The surface this binder covers is a shallow, mixed patch: greasy and aromatic in the middle, charged around the edges. It belongs to a Peptidase C39 domain-containing protein from Chryseobacterium, possibly one domain of a longer chain. The binder is a nanobody, a single antibody domain that makes contact mostly through three loops, CDR1 to CDR3. Every structure and every outcome here is computed, not measured, so experiments could show something different.

The target sequence: MTFLYKLRNNFMSVSFMLMIFFVSSCNVKEEQNFPFYQQTNENNCGPACLKMIFEYYGKIYSEKYLGEMTHVNSNGTTMLELSDASESLGFKPIGLKVDFLNLSKNVNLPCIAYWKSKHFVVVYRIENSKVYVADPGDTLKVYDKDEFCNLWEDPQYIGEKTGYILEINK

The starting binder: QVQLVESGGGLVQAGGSLRLSCAASRSDSRFGLMGWYRQAPGKQRELVADIFFRGITDYADSVKGRFTIARDNAKNTAYLQMNSLKPEDTAVYYCNAFQFSRSGEDLWGQGTQVTVSS

The predicted pose of the binder on its target:
Amino acid sequence: MTFLYKLRNNFMSVSFMLMIFFVSSCNVKEEQNFPFYQQTNENNCGPACLKMIFEYYGKIYSEKYLGEMTHVNSNGTTMLELSDASESLGFKPIGLKVDFLNLSKNVNLPCIAYWKSKHFVVVYRIENSKVYVADPGDTLKVYDKDEFCNLWEDPQYIGEKTGYILEINK
Amino acid sequence: QVQLVESGGGLVQAGGSLRLSCAASRSDSRFGLMGWYRQAPGKQRELVADIFFRGITDYADSVKGRFTIARDNAKNTAYLQMNSLKPEDTAVYYCNAFQFSRSGEDLWGQGTQVTVSS
Repeated sequence: MTFLYKLRNNFMSVSFMLMIFFVSSCNVKEEQNFPFYQQTNENNCGPACLKMIFEYYGKIYSEKYLGEMTHVNSNGTTMLELSDASESLGFKPIGLKVDFLNLSKNVNLPCIAYWKSKHFVVVYRIENSKVYVADPGDTLKVYDKDEFCNLWEDPQYIGEKTGYILEINK
Repeated sequence: QVQLVESGGGLVQAGGSLRLSCAASRSDSRFGLMGWYRQAPGKQRELVADIFFRGITDYADSVKGRFTIARDNAKNTAYLQMNSLKPEDTAVYYCNAFQFSRSGEDLWGQGTQVTVSS
């Protein structure tokens, strides 16, 4: 009797924990449409972007490991260092200078965008003039086209309005 | 400290050619973007051509078909081949490089004069 009662009580505790895990899994599934990761310090926006994109492709690396692969330092990382690390891990990175139309129609997403604030973010979806961004320094955000372009487009450009991205293909 | 050193400028007759070079002073510095700007007296500095890593290029309309930009990533060097030169191409030509980092600043060379005589 005492043993069966303890086993039944443990089952009720397990069932309650499974409900908690199920609710957490549902929330994680909504977040797993694109796997968000917040950078652990201000220098790691590049490695954090790689972590999110590689997880999207089904490869799990730690931010620390990617920081080492990209040679992160007090100046962060360069786009070329992100590209070289991606290639060394078997991905096909391509650096591009594109206008928004080409970003929305011709770039394979997710990609890394370099904002004029000298910050890397992931663009993972563009629909109906909305830009879906995973910002490793903040959160998942949706920008209107004009808001995104104001953050992204090179202010020193004369002529066509363009920005810089790193496209990372499997 | 990294410096950009331009060479290859000079005086040339219209229709002639020049090749500019821009070398980074340290081989361990790597740039995502290298390019050339020019400035004529009393005018603003304007883009001539740039080249992104892995060789993606852009050109000002005024030089398309006449100028070719290239880079040698192992040497941290950019080249601008200027063909069919016109008097309007007369300017100081500046090399520029950028790393795309959190602290990234544009680096500029001191400039090389190109003079095209008619």

Residues are counted straight along each chain, not by an antibody numbering scheme.

On the target, a helix offers Met79, Leu80 and Ser83, with acidic Asp84 and Glu87 further along. Beside it lie strand residues Gly95, Leu96 and Lys97, and the aromatic rings of Tyr114 and Tyr164. A polar loop, from Ser74 to Thr78, borders the patch near Glu42 and Asn43.

In the starting model, binder residues Phe52, Phe53 and Phe100 cover the greasy centre, and Leu33 rests on Tyr164. Arg30 and Arg54 pair with the helix acids, while Asp50 and Asp58 pair with Lys97. The rest of CDR3, from Phe98 to Gly104, runs along Tyr114, the polar loop and Lys118.

## Round 1: R102K

Summary for R102K: a neutral change, by prediction. The working design stays as it is. Arg102, in CDR3, lies against the target's Glu42 and Asn43, and its side chain hydrogen-bonds to Asn43 and to the backbone of Ser74. Lys102 gives up the Ser74 bond but keeps the one to Asn43, and it forms a salt bridge with Glu42. The backbone pairing with Asn75 survives. Keeping a positive charge beside an acidic residue probably helps to balance the loss.

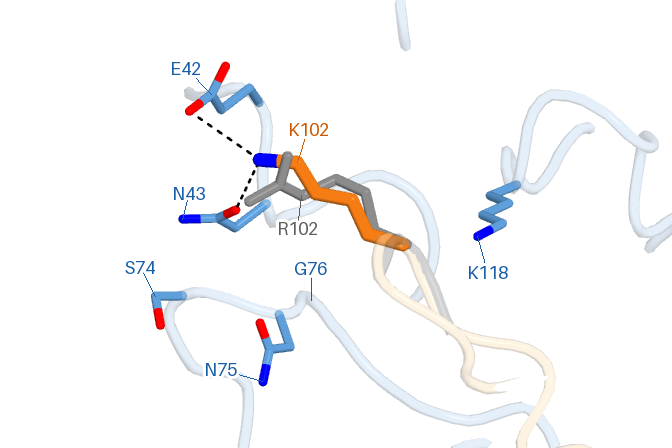
Close-up of R102K, with the old side chain in gray, the new one in orange and target residues including Glu42, Asn43, Ser74 and Asn75 in blue. These views use one predicted model apiece and draw its polar contacts as dashes; the description keeps to bonds found in a majority of the models.

## Round 2: S101F

Following S101F, the binder's predicted affinity for the target falls sharply against the working design, which is kept. Ser101 is a small CDR3 residue that touches the target's Thr78 and hydrogen-bonds through its backbone to Tyr114. With Phe101 the model finds no clear way to seat the binder, so there are no new contacts to compare. A likely reason is size: a large ring replaces a very small side chain.

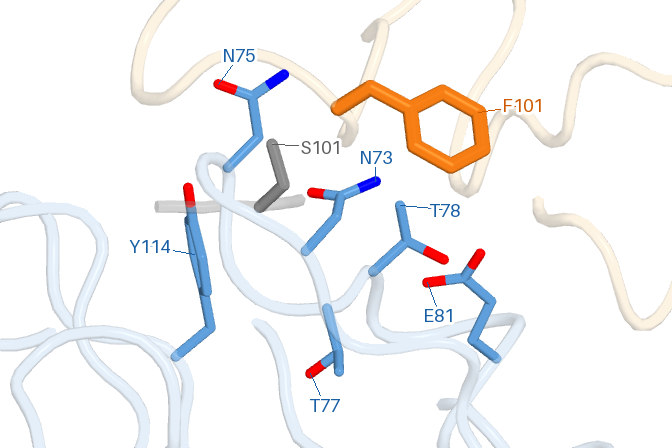
Close-up of S101F, laid onto the earlier design's pose, with target residues including Asn75, Thr77, Thr78 and Tyr114.

## Round 3: L33G

The L33G variant is predicted to engage the target less strongly than the working design does, and it is set aside. Leu33, in CDR1, rests its greasy side chain on the target's Tyr164. Gly33 has no side chain to put there and makes no lasting contact, and the whole binder settles in a different pose. Losing that greasy surface plausibly weakens the original placement.

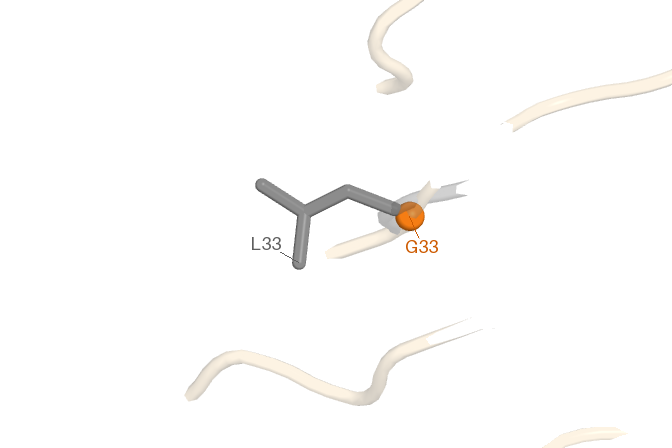
Close-up of L33G, with the old binder laid onto the new pose; no target residue is close enough to be drawn.

## Round 4: S101Y

Summary for S101Y: a setback in the predictions, though a smaller one than S101F. The working design is unchanged. Tyr101 reaches more of the target's polar loop than Ser101 does, touching Asn75, Thr77 and Thr78, and it keeps the backbone bond to Tyr114. Elsewhere, Phe100 loses its backbone pairing with Met79, and Ser103 no longer rests on Asn75. The larger side chain seems to gain contacts of its own at its neighbours' expense.

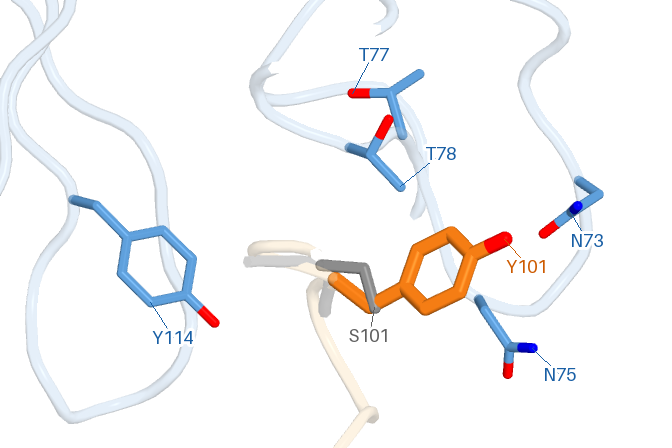
Close-up of S101Y, with target residues Asn73, Asn75, Thr77, Thr78 and Tyr114.

## Round 5: F100R

With F100R, predicted affinity for the target drops steeply from that of the working design, which carries on. Phe100 sits in the middle of CDR3, against the target's Met79, Tyr114 and Tyr164, and its backbone pairs with Met79. Arg100 leaves the model without a dependable pose. A charged side chain is probably a poor replacement for a greasy ring in such surroundings.

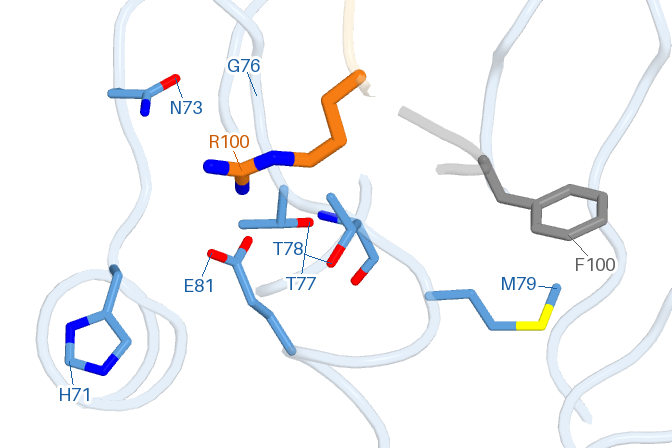
Close-up of F100R, laid onto the earlier design's pose, with target residues including Thr77, Thr78 and Met79.

## Round 6: R102P

The R102P variant is predicted to engage the target about as strongly as the working design, which stays in place. This is a harsher test of position 102 than lysine was. Pro102 gives up the contacts with Glu42 and Asn43 and the hydrogen bonds to Asn43, Ser74 and Asn75, and rests only on the target's Gly76. Elsewhere, binder Asp50 gains a hydrogen bond to Tyr157. Whether that makes up for so much lost bonding is unclear; the contacts alone do not explain the even result.

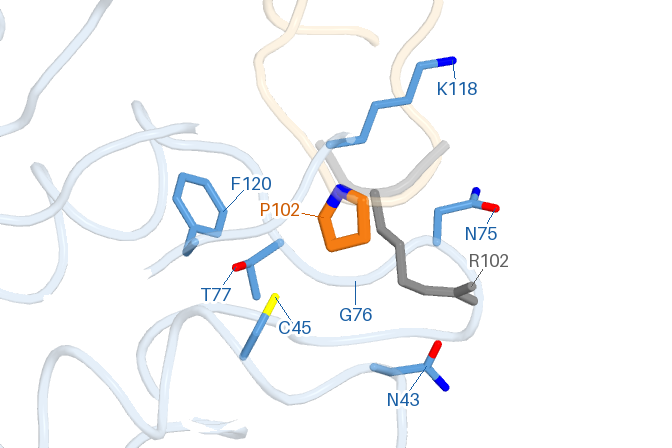
Close-up of R102P, with target residues including Asn43, Asn75, Gly76 and Thr77.

## Round 7: F100W

Summary for F100W: a large setback, as modelled, and the working design is retained. Trp100 is aromatic and greasy like Phe100, so it might seem a natural fit beside the target's Met79, Tyr114 and Tyr164. Even so, the model cannot place the binder reliably. Tryptophan is bulkier than phenylalanine, and the space here may not allow for the difference.

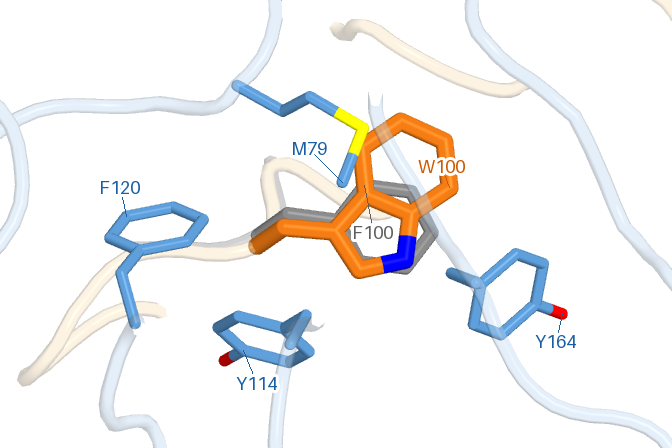
Close-up of F100W, with target residues Met79, Tyr114, Phe120 and Tyr164.

## Round 8: F100Y

Following F100Y, the computed affinity for the target again falls far below that of the working design, which goes forward untouched. Tyrosine is the closest relative of phenylalanine, with the same ring plus a hydroxyl group. Yet no trustworthy pose emerges, so the fate of the contacts with the target's Met79, Tyr114 and Tyr164 is unknown. The added polar group may be unwelcome in this greasy spot.

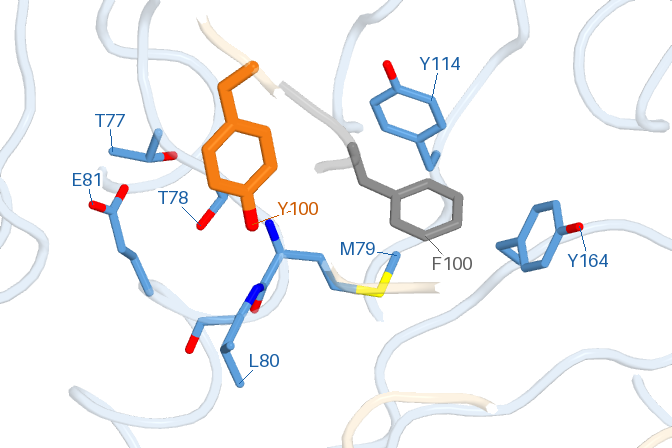
Close-up of F100Y, laid onto the earlier design's pose, with target residues including Met79, Tyr114 and Tyr164.

## Round 9: I56L

The I56L variant is expected to engage the target as strongly as the working design does, so nothing is carried forward. Ile56, in CDR2, only grazes the target's Ile94, Gly95 and Leu96. Leu56 sits more firmly on Leu96. The two side chains are equally greasy and nearly the same size, which fits with so little changing.

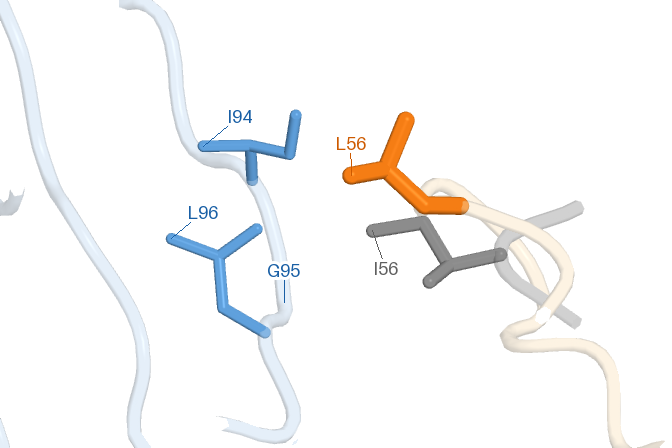
Close-up of I56L, with target residues Ile94, Gly95 and Leu96.

## Round 10: S103G

Summary for S103G: an improvement, by prediction, and the mutation is carried into the working design. Ser103, in CDR3, rests on the target's Asn75 and hydrogen-bonds to it. Gly103 has no side chain to do this, but its backbone now pairs with the backbone of Asn75. Elsewhere, binder Tyr37 settles on Tyr157, Gln44 on Ile158, and the Arg102 side chain bonds to the backbone of Glu42. Glycine's small size and flexibility may let the loop sit closer, though the contacts do not prove it.

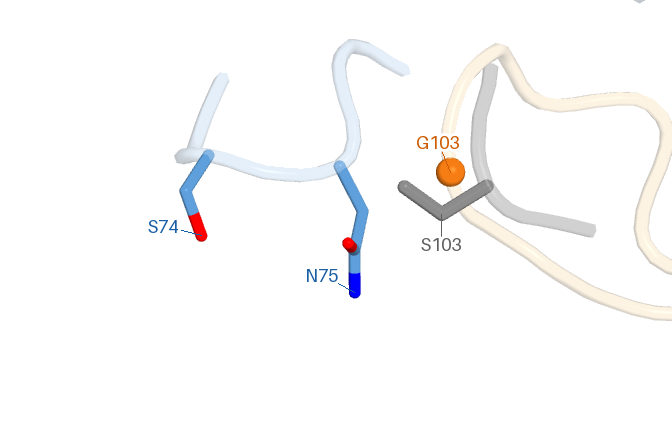
Close-up of S103G, with target residues Ser74 and Asn75.

## Round 11: F100Y

With F100Y tried again, now alongside Gly103, predicted affinity for the target still drops far below that of the working design, which is kept. Phe100 has the same partners as before: Met79, Tyr114 and Tyr164 on the target. Once more Tyr100 yields no well-defined pose. The change at 103 does not make room for tyrosine, and its extra polarity remains the simplest suspect.

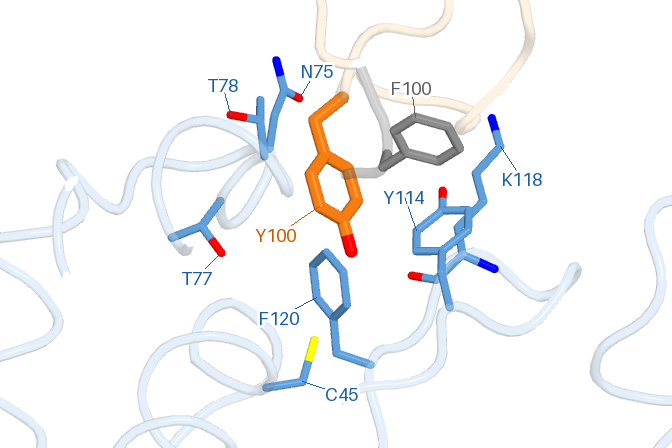
Close-up of F100Y, laid onto the earlier design's pose, with target residues including Thr77, Thr78, Tyr114 and Lys118.

## Round 12: F98L

The F98L variant is predicted to engage the target far less strongly than the working design, which remains the reference. Phe98 stands near the start of CDR3, its ring against the target's Tyr114. Leu98 is still greasy, but it is smaller and not aromatic, and the model loses its hold on where the binder sits. The ring itself probably matters here, not just its greasiness.

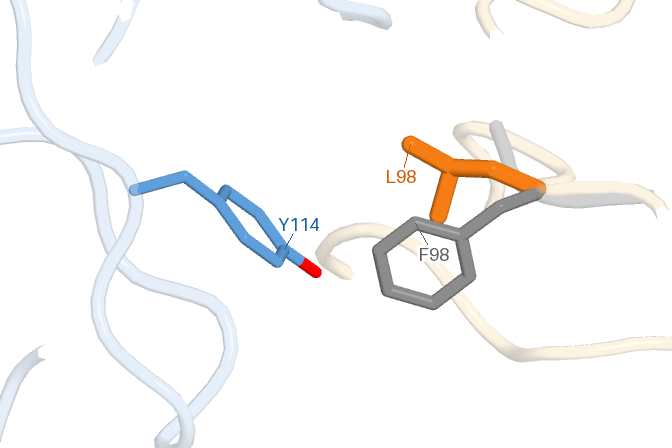
Close-up of F98L, laid onto the earlier design's pose, with target residue Tyr114.

## Round 13: F52V

Summary for F52V: a severe setback in the modelling, and the working design does not change. Phe52, in CDR2, lies across the target's Gly95, Leu96 and Lys97 and reaches Tyr164. Val52 is greasy but much smaller, and no convincing pose comes out. Valine likely covers too little of this surface to replace the ring.

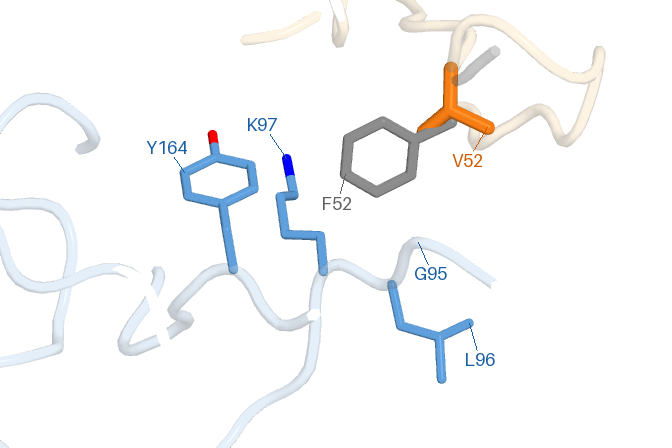
Close-up of F52V, laid onto the earlier design's pose, with target residues Gly95, Leu96, Lys97 and Tyr164.

## Round 14: S101F

Following S101F, tested here with Gly103 present, predicted affinity for the target is again much lower than the working design's, and the mutation is dropped. This time there is a pose to examine. Phe101 lies on the target's Tyr114 and Lys118, but Ser101's touch on Thr78 and its backbone bond to Tyr114 are gone. Arg102 also loses its hydrogen bonds to Asn43, Ser74 and Asn75. Round 6 suggests that losing those need not be costly alone, so the ring's bulk shifting the loop is the likelier problem.

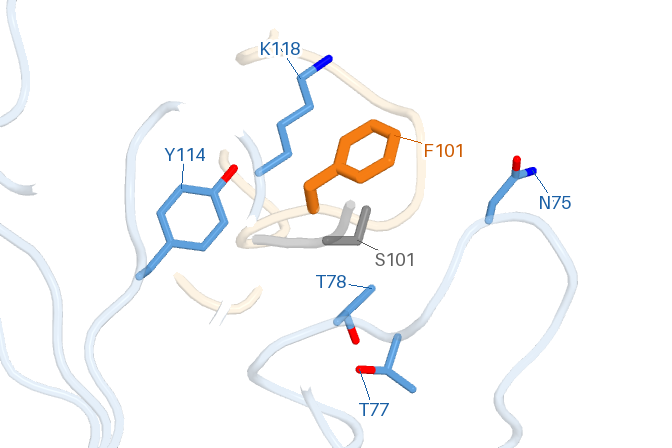
Close-up of S101F, with target residues Asn75, Thr77, Thr78, Tyr114 and Lys118.

## Round 15: G104L

The G104L variant is predicted to engage the target less strongly than the working design does, and it goes no further. Gly104, late in CDR3, hydrogen-bonds through its backbone to the target's Lys118. Leu104 loses that bond and instead lies on Met79, Tyr114 and Tyr164, the very residues Phe100 covers in the working design. The binder as a whole takes up a different pose, perhaps because the added bulk cannot fit in the old one.

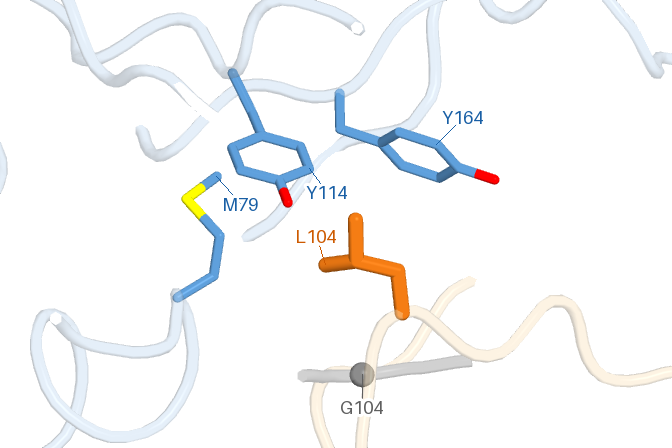
Close-up of G104L, with the old binder laid onto the new pose and target residues Met79, Tyr114 and Tyr164.

## Round 16: T57P

Summary for T57P: a large improvement, by prediction, and Pro57 joins Gly103 in the working design. Position 57, in CDR2, has no lasting contact with the target before or after the change. What shifts is elsewhere: binder Tyr37 now touches Gln156, the Arg45 side chain hydrogen-bonds to the backbone of Gln156, and Phe98 reaches Tyr164. Proline is rigid and may steady the loop, but the contacts do not show this directly.

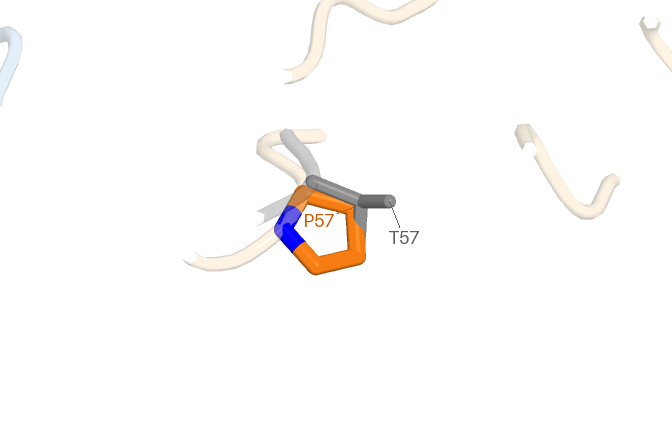
Close-up of T57P; no target residue is close enough to be drawn.

## Round 17: F100W

With F100W tried on the improved binder, predicted affinity for the target decreases, and the working design stands. Unlike in round 7, the model offers a pose, but a different one. Trp100 leaves Met79, Tyr114 and Tyr164 and lies on the target's Pro93, Ile94 and Gly95. It still finds greasy partners, only not the original ones, which again fits a site too tight for the larger ring.

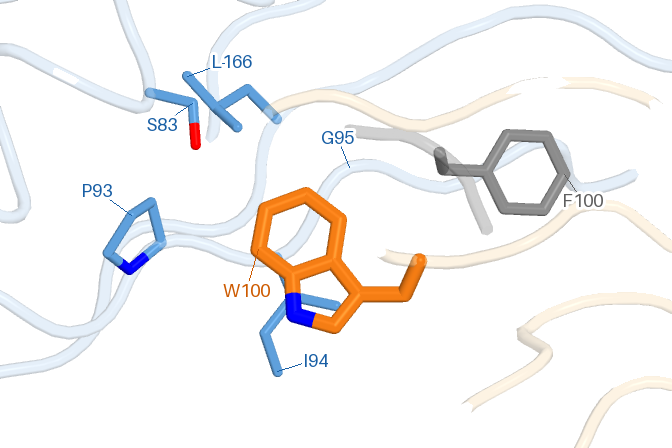
Close-up of F100W, with the old binder laid onto the new pose and target residues including Pro93, Ile94 and Gly95.

## The design that stands

The best design is the one from round 16, the starting binder with S103G and T57P. It is predicted to bind far better than the start.

Its sequence: QVQLVESGGGLVQAGGSLRLSCAASRSDSRFGLMGWYRQAPGKQRELVADIFFRGIPDYADSVKGRFTIARDNAKNTAYLQMNSLKPEDTAVYYCNAFQFSRGGEDLWGQGTQVTVSS

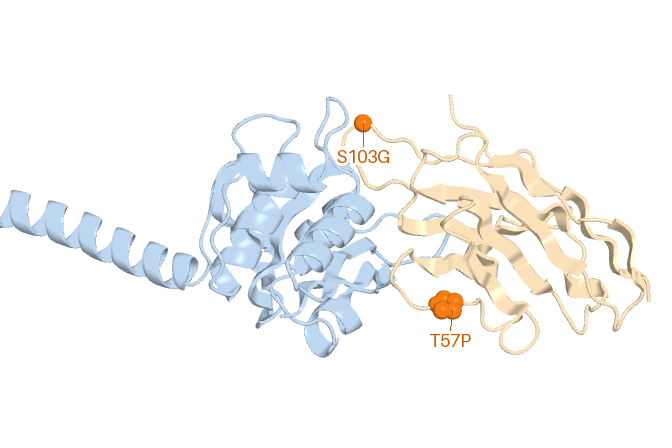
The whole final complex, target in pale blue and binder in pale orange, with the side chains that differ from the start as orange spheres.

## What this target wants from a binder

The predictions favor aromatic side chains over the greasy centre of the patch. Position 100 is the strictest: it wants phenylalanine, and arginine, tyrosine and tryptophan all fare worse against Met79, Tyr114 and Tyr164. Phenylalanine is also favored at 98 and 52, where the smaller leucine and valine, each tried once, do badly. Position 33 wants a greasy side chain for Tyr164, judging by glycine alone, while at 56 isoleucine and leucine serve equally well.

Along the rest of CDR3, small is better. Serine at 101 outperforms phenylalanine and tyrosine, glycine at 104 outperforms leucine, and glycine at 103 improves on serine. Bulk at these positions is the main thing to avoid. Position 102 is forgiving: in the starting design, arginine, lysine and proline come out about even, despite arginine's many bonds.

Proline at 57 brings the largest predicted gain without touching the target, so residues behind the interface deserve attention too. That gain was seen only with Gly103 already present.

The charged pairs, Arg30 and Arg54 with the helix acids, and Asp50 and Asp58 with Lys97, persist in the final model. They suit the target's charges and seem worth keeping, but none was varied, so their importance is an assumption. One blemish remains: binder Asp106 sits close to the target's Asp154, and like charges repel. A neutral residue there is an untested idea, and more negative charge nearby is best avoided.